The target is a DegV family protein from Streptococcus.

Target sequence: MKLAVITDSSAYLPQHLLHHDDLFILDIPIYIDGESYVEGKNLTHDEFYQKMAASKELPKTSQPNVAALEELLSGLTAKGYTHALGLFLSSGISGFYQNIQYLKDEFEGLTVEFPDSKITSAPLGMMVEDCLKWAGEGRLFDEIVANVQHQIDGTTAYIMVDDLNHLVKGGRLSNG

Starting binder sequence: RRRLIPVVDQLITIRLPDGETGVARLKARYERDDDDDTIIGYGVLTLFYRGETVTADPEWRFR

Computed backbone of the complex, before any changes:
């Protein structure tokens, strides 16, 4: 078994992991005034705030590019991969999870799984790092998928919003 | 048996009321359980407003 682990740029991956041969990253673009940027490639936080201050519109993101994922998967068997595991930002945040499920059965000789991570940021990156570690230890694919699912099920984040007034009106926070 | 991870400071995707995806700034700390690899996080989300209310409706758990 040779496993490709695929994720997106929201995963907050440690720097040393970015060069892992079996790791593949899809970018999530940020749009400001119709221009596209990727944090950590061509947009710093300072640049983001400066552009935000000059903009009349809220910044937006899009999901990762589904065609880019399809192209990536189509090339994996030629590189010797037998399995692919995609871990991406939560289905509650983005439609990407739902949009990519059709790809699981599209590629002969490649076993593909896309668990819903239900998270973003560093916990997503830690799940990715763990899957790469487990593959390097020689664990079976079904074991890796089950282990990451257990991790997903037990992972929780407590998030407080800086402007509680606006979110309480939106109905998603306690203690408003 | 939890290990603290340094503070994360990151731009993340959030769901906007119109069904599109927006951006917020996340500052968070995470703790990893050594026994079962589960993660617990604590964070603050800073929203970018120009007179609009944004609903943060992720699959993230609030407790």
């Amino acid at each position: 078994m040779k496993l490709a682990v695929i994720t997106d740029s929201s995963a907050y991956l440690p720097q040393h992991l970015l060069h892992h041969d079996d790791l593949f990253i899809l970018d999530i673009p940020i749009y400001i005034d119709g221009e596209s940027y990727v944090e950590g490639k061509n947009l710093t936080h300072d640049e983001f705030y400066q552009k935000m201050a000059a903009s009349k519109e809220l910044p937006k993101t899009s999901q990762p590019n589904v065609a880019a994922l399809e192209e990536l998967l189509s090339g994996l068997t030629a590189k010797g991969y037998t399995h692919a595991l995609g871990l991406f930002l939560s289905s509650g945040i983005s439609g990407f999870y739902q949009n990519i499920q059709y790809l699981k059965d599209e590629f002969e000789g490649l076993t593909v799984e896309f668990p819903d991570s239900k998270i973003t940021s560093a916990p997503l990156g830690m799940m990715v790092e763990d899957c790469l570690k487990w593959a390097g230890e020689g664990r079976l694919f079904d074991e890796i998928v089950a282990n990451v699912q257990h991790q997903i099920d037990g992972t929780t984040a407590y998030i407080m919003v800086d402007d509680l007034n606006h979110l309480v009106k939106g109905g998603r926070l306690s203690n408003g | 048996r939890r290990r603290l991870i340094p503070v994360v400071d990151q731009l993340i995707t959030i769901r906007l009321p119109d069904g599109e995806t927006g951006v917020a700034r996340l500052k968070a700390r995470y703790e990893r359980d050594d026994d079962d690899d589960t993660i617990i996080g604590y964070g603050v989300l800073t929203l970018f407003y120009r007179g609009e209310t944004v609903t943060a409706d992720p699959e993230w758990r609030f407790r």

All structures and outcomes described here are a model's predictions, plausible but never checked by experiment.

Round 1 tested T21L, which would seem to have left predicted affinity for the target higher. Threonine at this position in binder strand 3 had only grazed the target. Leucine lay against target loop residues T61, S62 and S94, and its backbone hydrogen-bonded to that of T61. The longer hydrophobic side chain probably seated the strand better, outweighing the loss of binder T13's hydrogen bond to target T61. T21L was carried forward into the parent sequence, the best design so far and the basis for each new round.

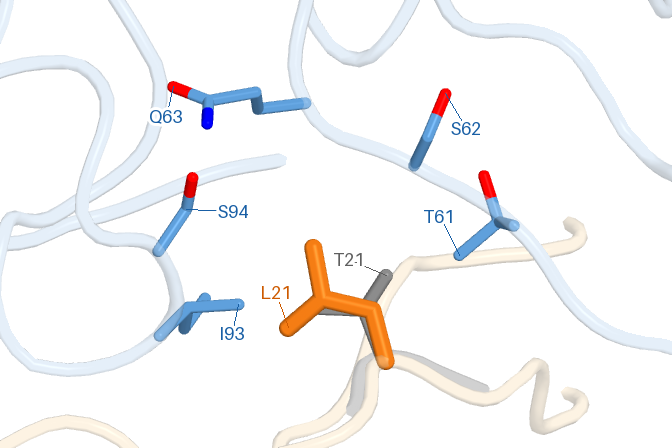
T21L beside target T61, S62 and S94, with the old side chain gray, the new one orange and target residues blue. These views use one predicted model apiece and draw its polar contacts as dashes; the description keeps to bonds found in a majority of the models.

In round 2, I39V appeared to have no effect on predicted binding. Valine in binder strand 4 kept isoleucine's packing against target P123, M126 and T155, and its backbone bonds to T155 and T156. A smaller branched hydrophobe apparently sufficed, but the parent sequence stayed as it was.

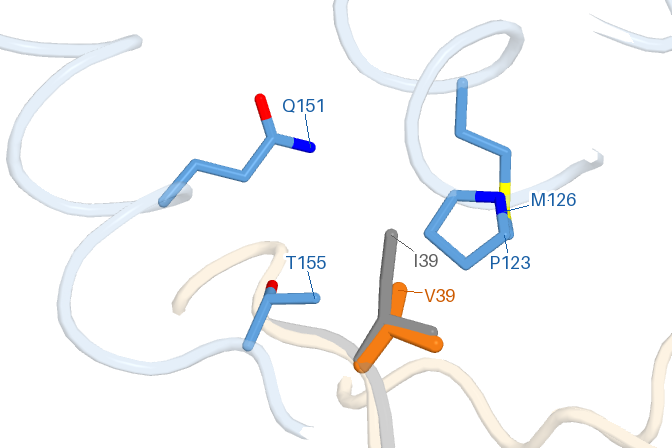
I39V with target P123, M126 and T155.

Per the model, binding after T38Y in round 3 moved downward relative to the parent sequence. Threonine in strand 4 had rested on target G154. Tyrosine kept that contact and added packing and a hydrogen bond with target H150, so the contacts did not explain the decline. It was not kept.

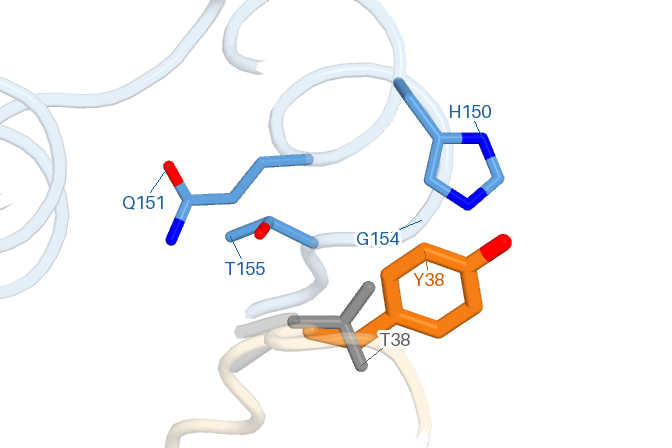
T38Y with target H150 and G154.

It would seem that Q10W, in round 4, left predicted affinity far lower. Glutamine in strand 2 had hydrogen-bonded to target S121 and the backbone of S10, while packing against Y12 and S121. Tryptophan lay against only target A122, the binder shifted, and neighboring binder L11 lost its packing on target I30 and E39. The bulky ring probably could not replace the amide's bonds, and it was dropped.

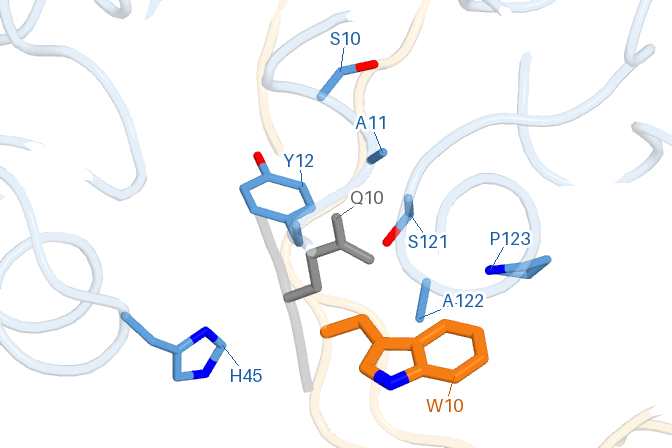
Q10W with target S10, Y12, S121 and A122.

Round 5 combined R15P, Y30F and V54P, which appeared to improve predicted binding. In strand 2, proline settled against target I93, which arginine had only skimmed. In strand 3, phenylalanine gave up tyrosine's hydrogen bond to target S121 but stayed against A122 and P123, nonpolar partners suited to a plain ring. Binder loop residue 54 went from no steady contact to brushing target A53, and binder T13 regained its bond to target T61. No single substitution could be credited, and all three joined the parent sequence.

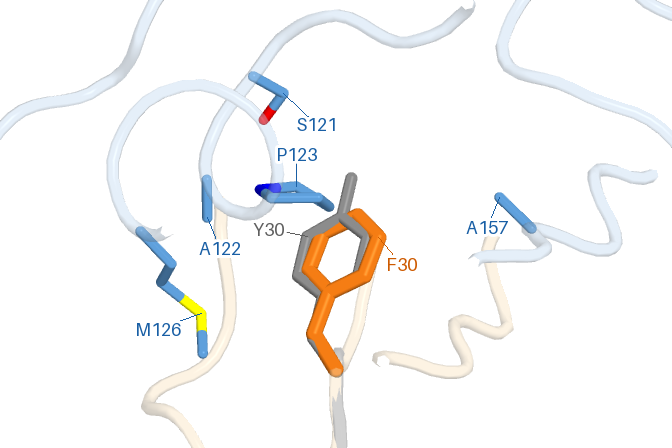
Y30F with target S121, A122 and P123.

Per the model, binding after V7P in round 6 moved neither up nor down. Both side chains at this binder loop position only grazed target Y12, so little seemed to be at stake. The parent sequence kept valine.

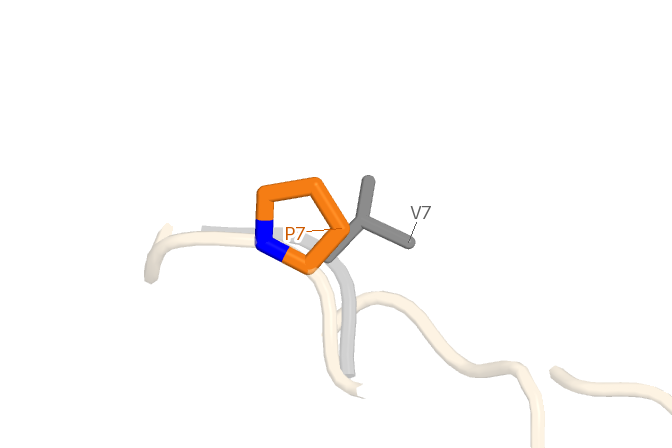
V7P, with no target residue near enough to draw.

Round 7 brought T13S, T38D and E52R, which would seem to have left predicted affinity lower. Serine in strand 2 kept the hydrogen bond to target T61 but, lacking threonine's methyl group, lost the packing on L89 and I93. Aspartate still rested on target G154, while adjacent binder I39 lost its backbone bond to target T155. Binder residue 52 had no steady contact in either form. Either loss could have mattered, and the set was discarded.

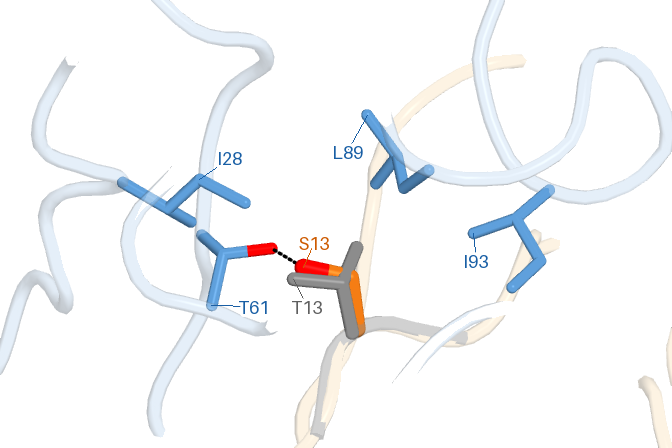
T13S with target T61, L89 and I93.

In round 8, D9Y, I14Y and D36Y together appeared to impair predicted binding severely. Binder positions 9 and 14 in strand 2 and 36 in a loop had been marginal to the interface, and no tyrosine made a firm contact. However, binder T13 lost its bond to target T61 and its packing on I93, and binder L21 left target S94. The added bulk may have disturbed these neighbors, though the size of the drop was not well explained. None was kept.

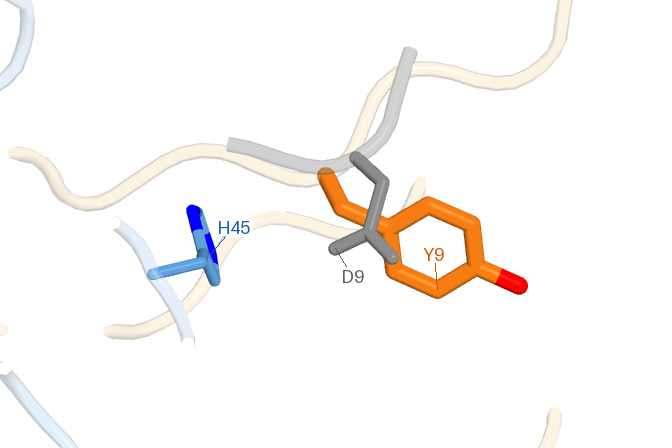
D9Y with target H45.

Per the model, binding after D37G in round 9 stayed level with the parent sequence. Glycine in strand 4 removed a negative charge near target D130 and kept the backbone bond to Q151, but gave up packing on Q151. The two effects may have cancelled, and aspartate stayed.

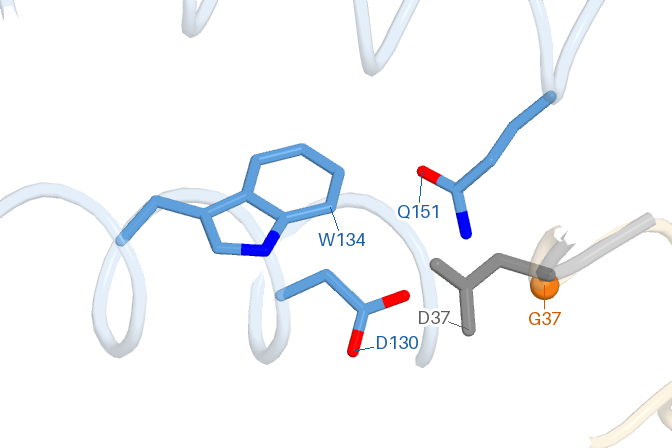
D37G with target D130 and Q151.

It would seem that T53P, in round 10, left predicted affinity where it was. Threonine in this binder loop had no steady partner and proline merely brushed target D163, probably too little to matter. It was not adopted.

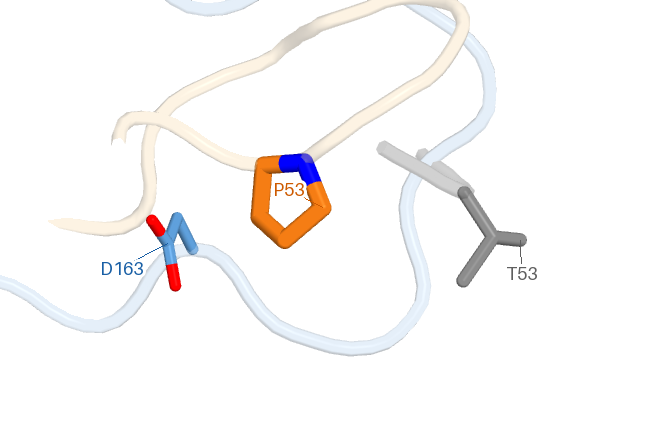
T53P near target D163, with the old binder overlaid on the new pose.

Round 11 combined P15Q, P17M and F48L, which appeared to impair predicted binding. Glutamine lost proline's packing on target I93, and binder loop residue 17 had no steady contact before or after. Leucine at binder loop position 48 kept the target's own F48 and M52 but traded Y49 for P59. The pose shifted, and binder T13 lost its bond to target T61. Weaker nonpolar packing at 15 or 48 was a plausible cause, but neither was isolated, and the set was dropped.

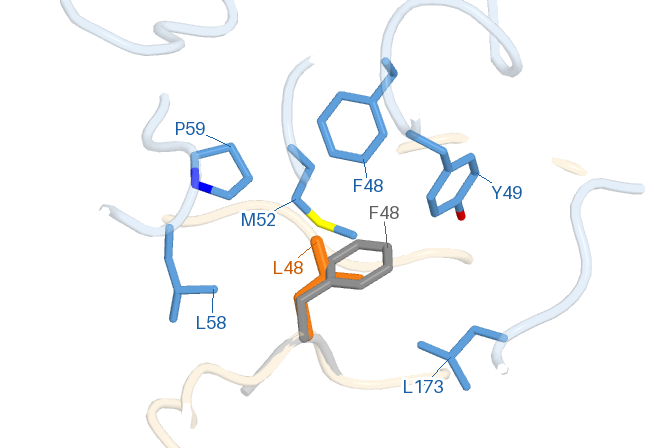
Binder F48L with target F48, Y49, M52 and P59.

Per the model, binding after P54N in round 12 moved neither up nor down. The loop residue exchanged a glancing contact with target A53 for one with D163. Proline stayed, although this suggested that it had not been essential to the gain in round 5.

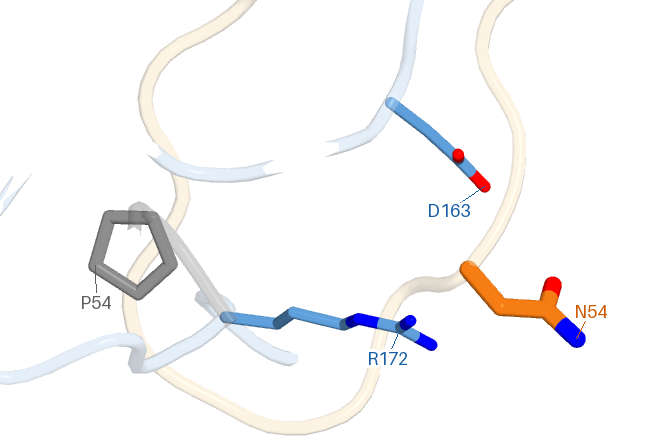
P54N near target D163 and R172, with the old binder overlaid on the new pose.

It would seem that I40V, in round 13, left predicted affinity unchanged. Both of these strand-favoring side chains lay against target Y158, so isoleucine's extra carbon appeared dispensable. The parent sequence was retained.

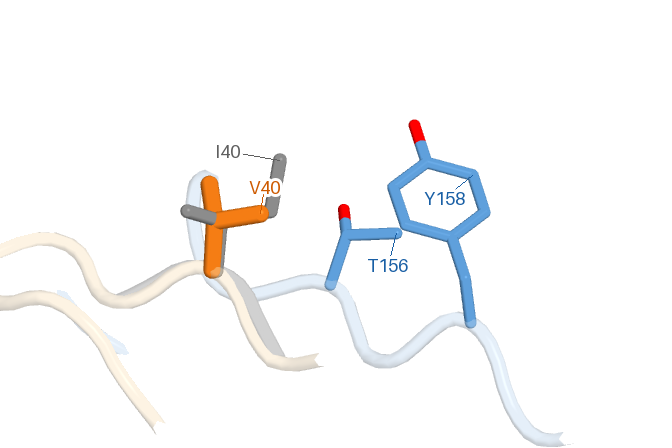
I40V with target T156 and Y158.

In round 14, T55Y appeared to have no effect on predicted binding. Threonine in the binder loop had skimmed target A53, and the larger tyrosine found no steady partner. It was not kept.

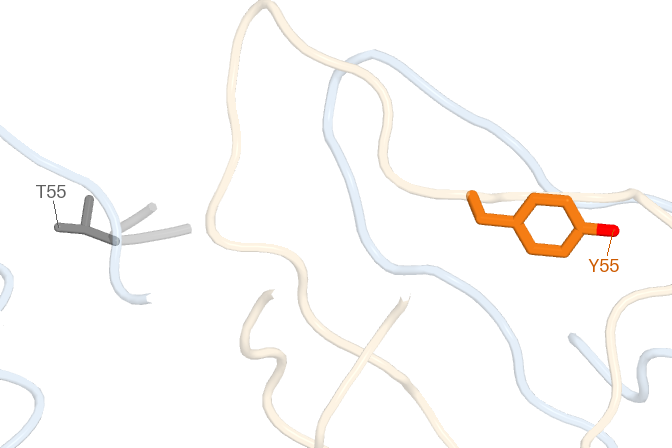
T55Y, with the old binder overlaid on the new pose and no target residue near enough to draw.

Per the model, binding after L11M, F30L and V44A in round 15 moved downward. Methionine in strand 2 kept leucine's packing on target E39, H45 and F48 and added Y49 and a backbone bond to E39, but lost I30. Leucine at binder position 30 still met target A122 and P123, while position 44 in strand 4 stayed peripheral. A poorer hydrophobic fit was possible, but the contacts singled out no cause. The set was discarded.

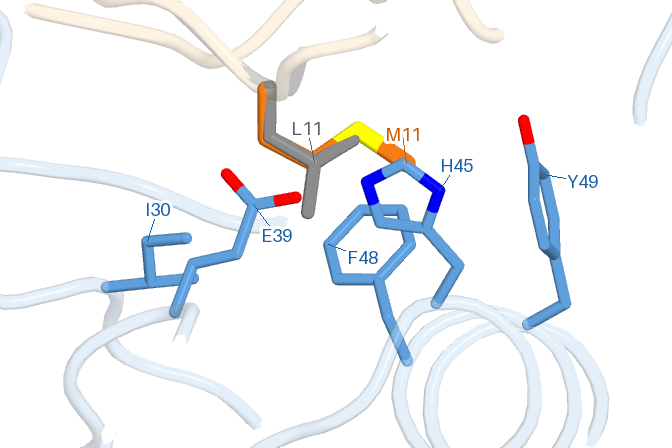
L11M with target I30, E39, H45, F48 and Y49.

It would seem that W60Y, in round 16, left predicted affinity where it was. Tryptophan in this binder loop had no steady contact, whereas the tyrosine formed a backbone-to-backbone hydrogen bond with target I159. That bond brought no evident benefit, and tryptophan stayed.

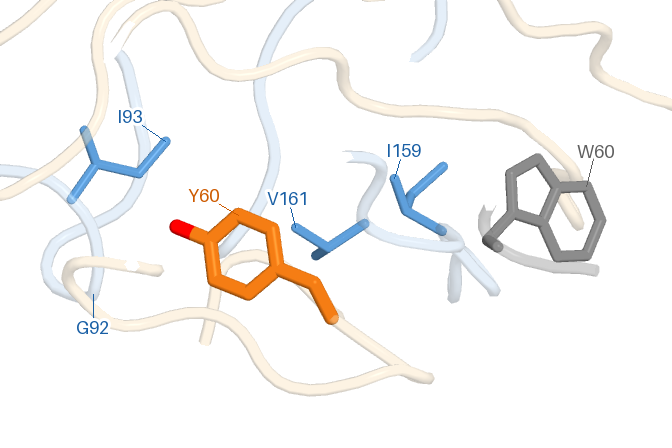
W60Y near target I93 and I159, with the old binder overlaid on the new pose.

In round 17, D9E, Q10L and E20Q appeared to impair predicted binding severely. Leucine kept contact with target Y12 but could not make glutamine's hydrogen bonds to S10 and S121. Neutralizing binder E20 in strand 3 removed its salt bridge with target K60, and binder T13 lost its bond to target T61. Binder position 9 remained marginal. The echo of round 4 suggested that losing Q10 contributed, though it was not isolated here. None was carried forward.

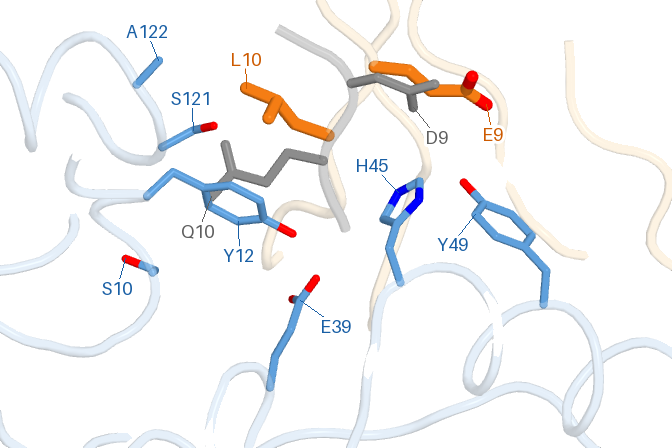
Q10L and D9E with target S10, Y12, H45 and S121.

Per the model, binding after F48H in round 18 moved neither up nor down. Histidine preserved the binder loop's packing on target F48, Y49 and M52 and added a hydrogen bond to Y49. A flat ring, even a polar one, seemed to suit this largely aromatic patch. The parent sequence kept phenylalanine.

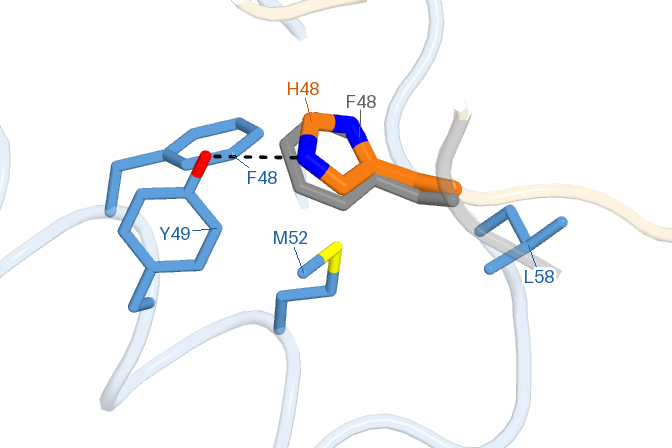
Binder F48H with target F48, Y49 and M52.

The best design overall came from round 5. It carried T21L, R15P, Y30F and V54P, had a confidently modelled interface, and was predicted to bind better than the starting design.

Final binder sequence: RRRLIPVVDQLITIPLPDGELGVARLKARFERDDDDDTIIGYGVLTLFYRGETPTADPEWRFR

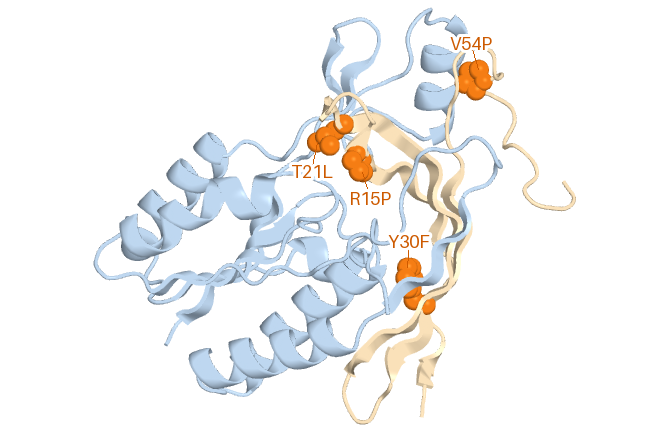
The whole final complex, with the target pale blue, the binder pale orange and side chains that differ from the start as orange spheres.

The predictions favored a binder whose strand 4 paired through the backbones of residues 39, 41, 43 and 45 with target T156, Y158, M160 and D162, with isoleucine or valine at binder positions 39 and 40. The clearest side-chain preferences were Q10, bonding to target S10 and S121, and L21, lying along target T61, S62 and S94. Binder position 48 accepted phenylalanine or histidine against target F48, Y49 and M52. Combined substitutions gave weaker support for binder L11 near target I30, T13 between target T61 and I93, P15 on target I93, E20 opposite target K60, and F30 on target A122 and P123.

The predictions disfavored replacing binder Q10 with a hydrophobe, putting tyrosine at 38, and adding tyrosines at 9, 14 and 36 together. Substitutions at binder loop positions 7, 53, 54, 55 and 60 made little predicted difference when tried alone.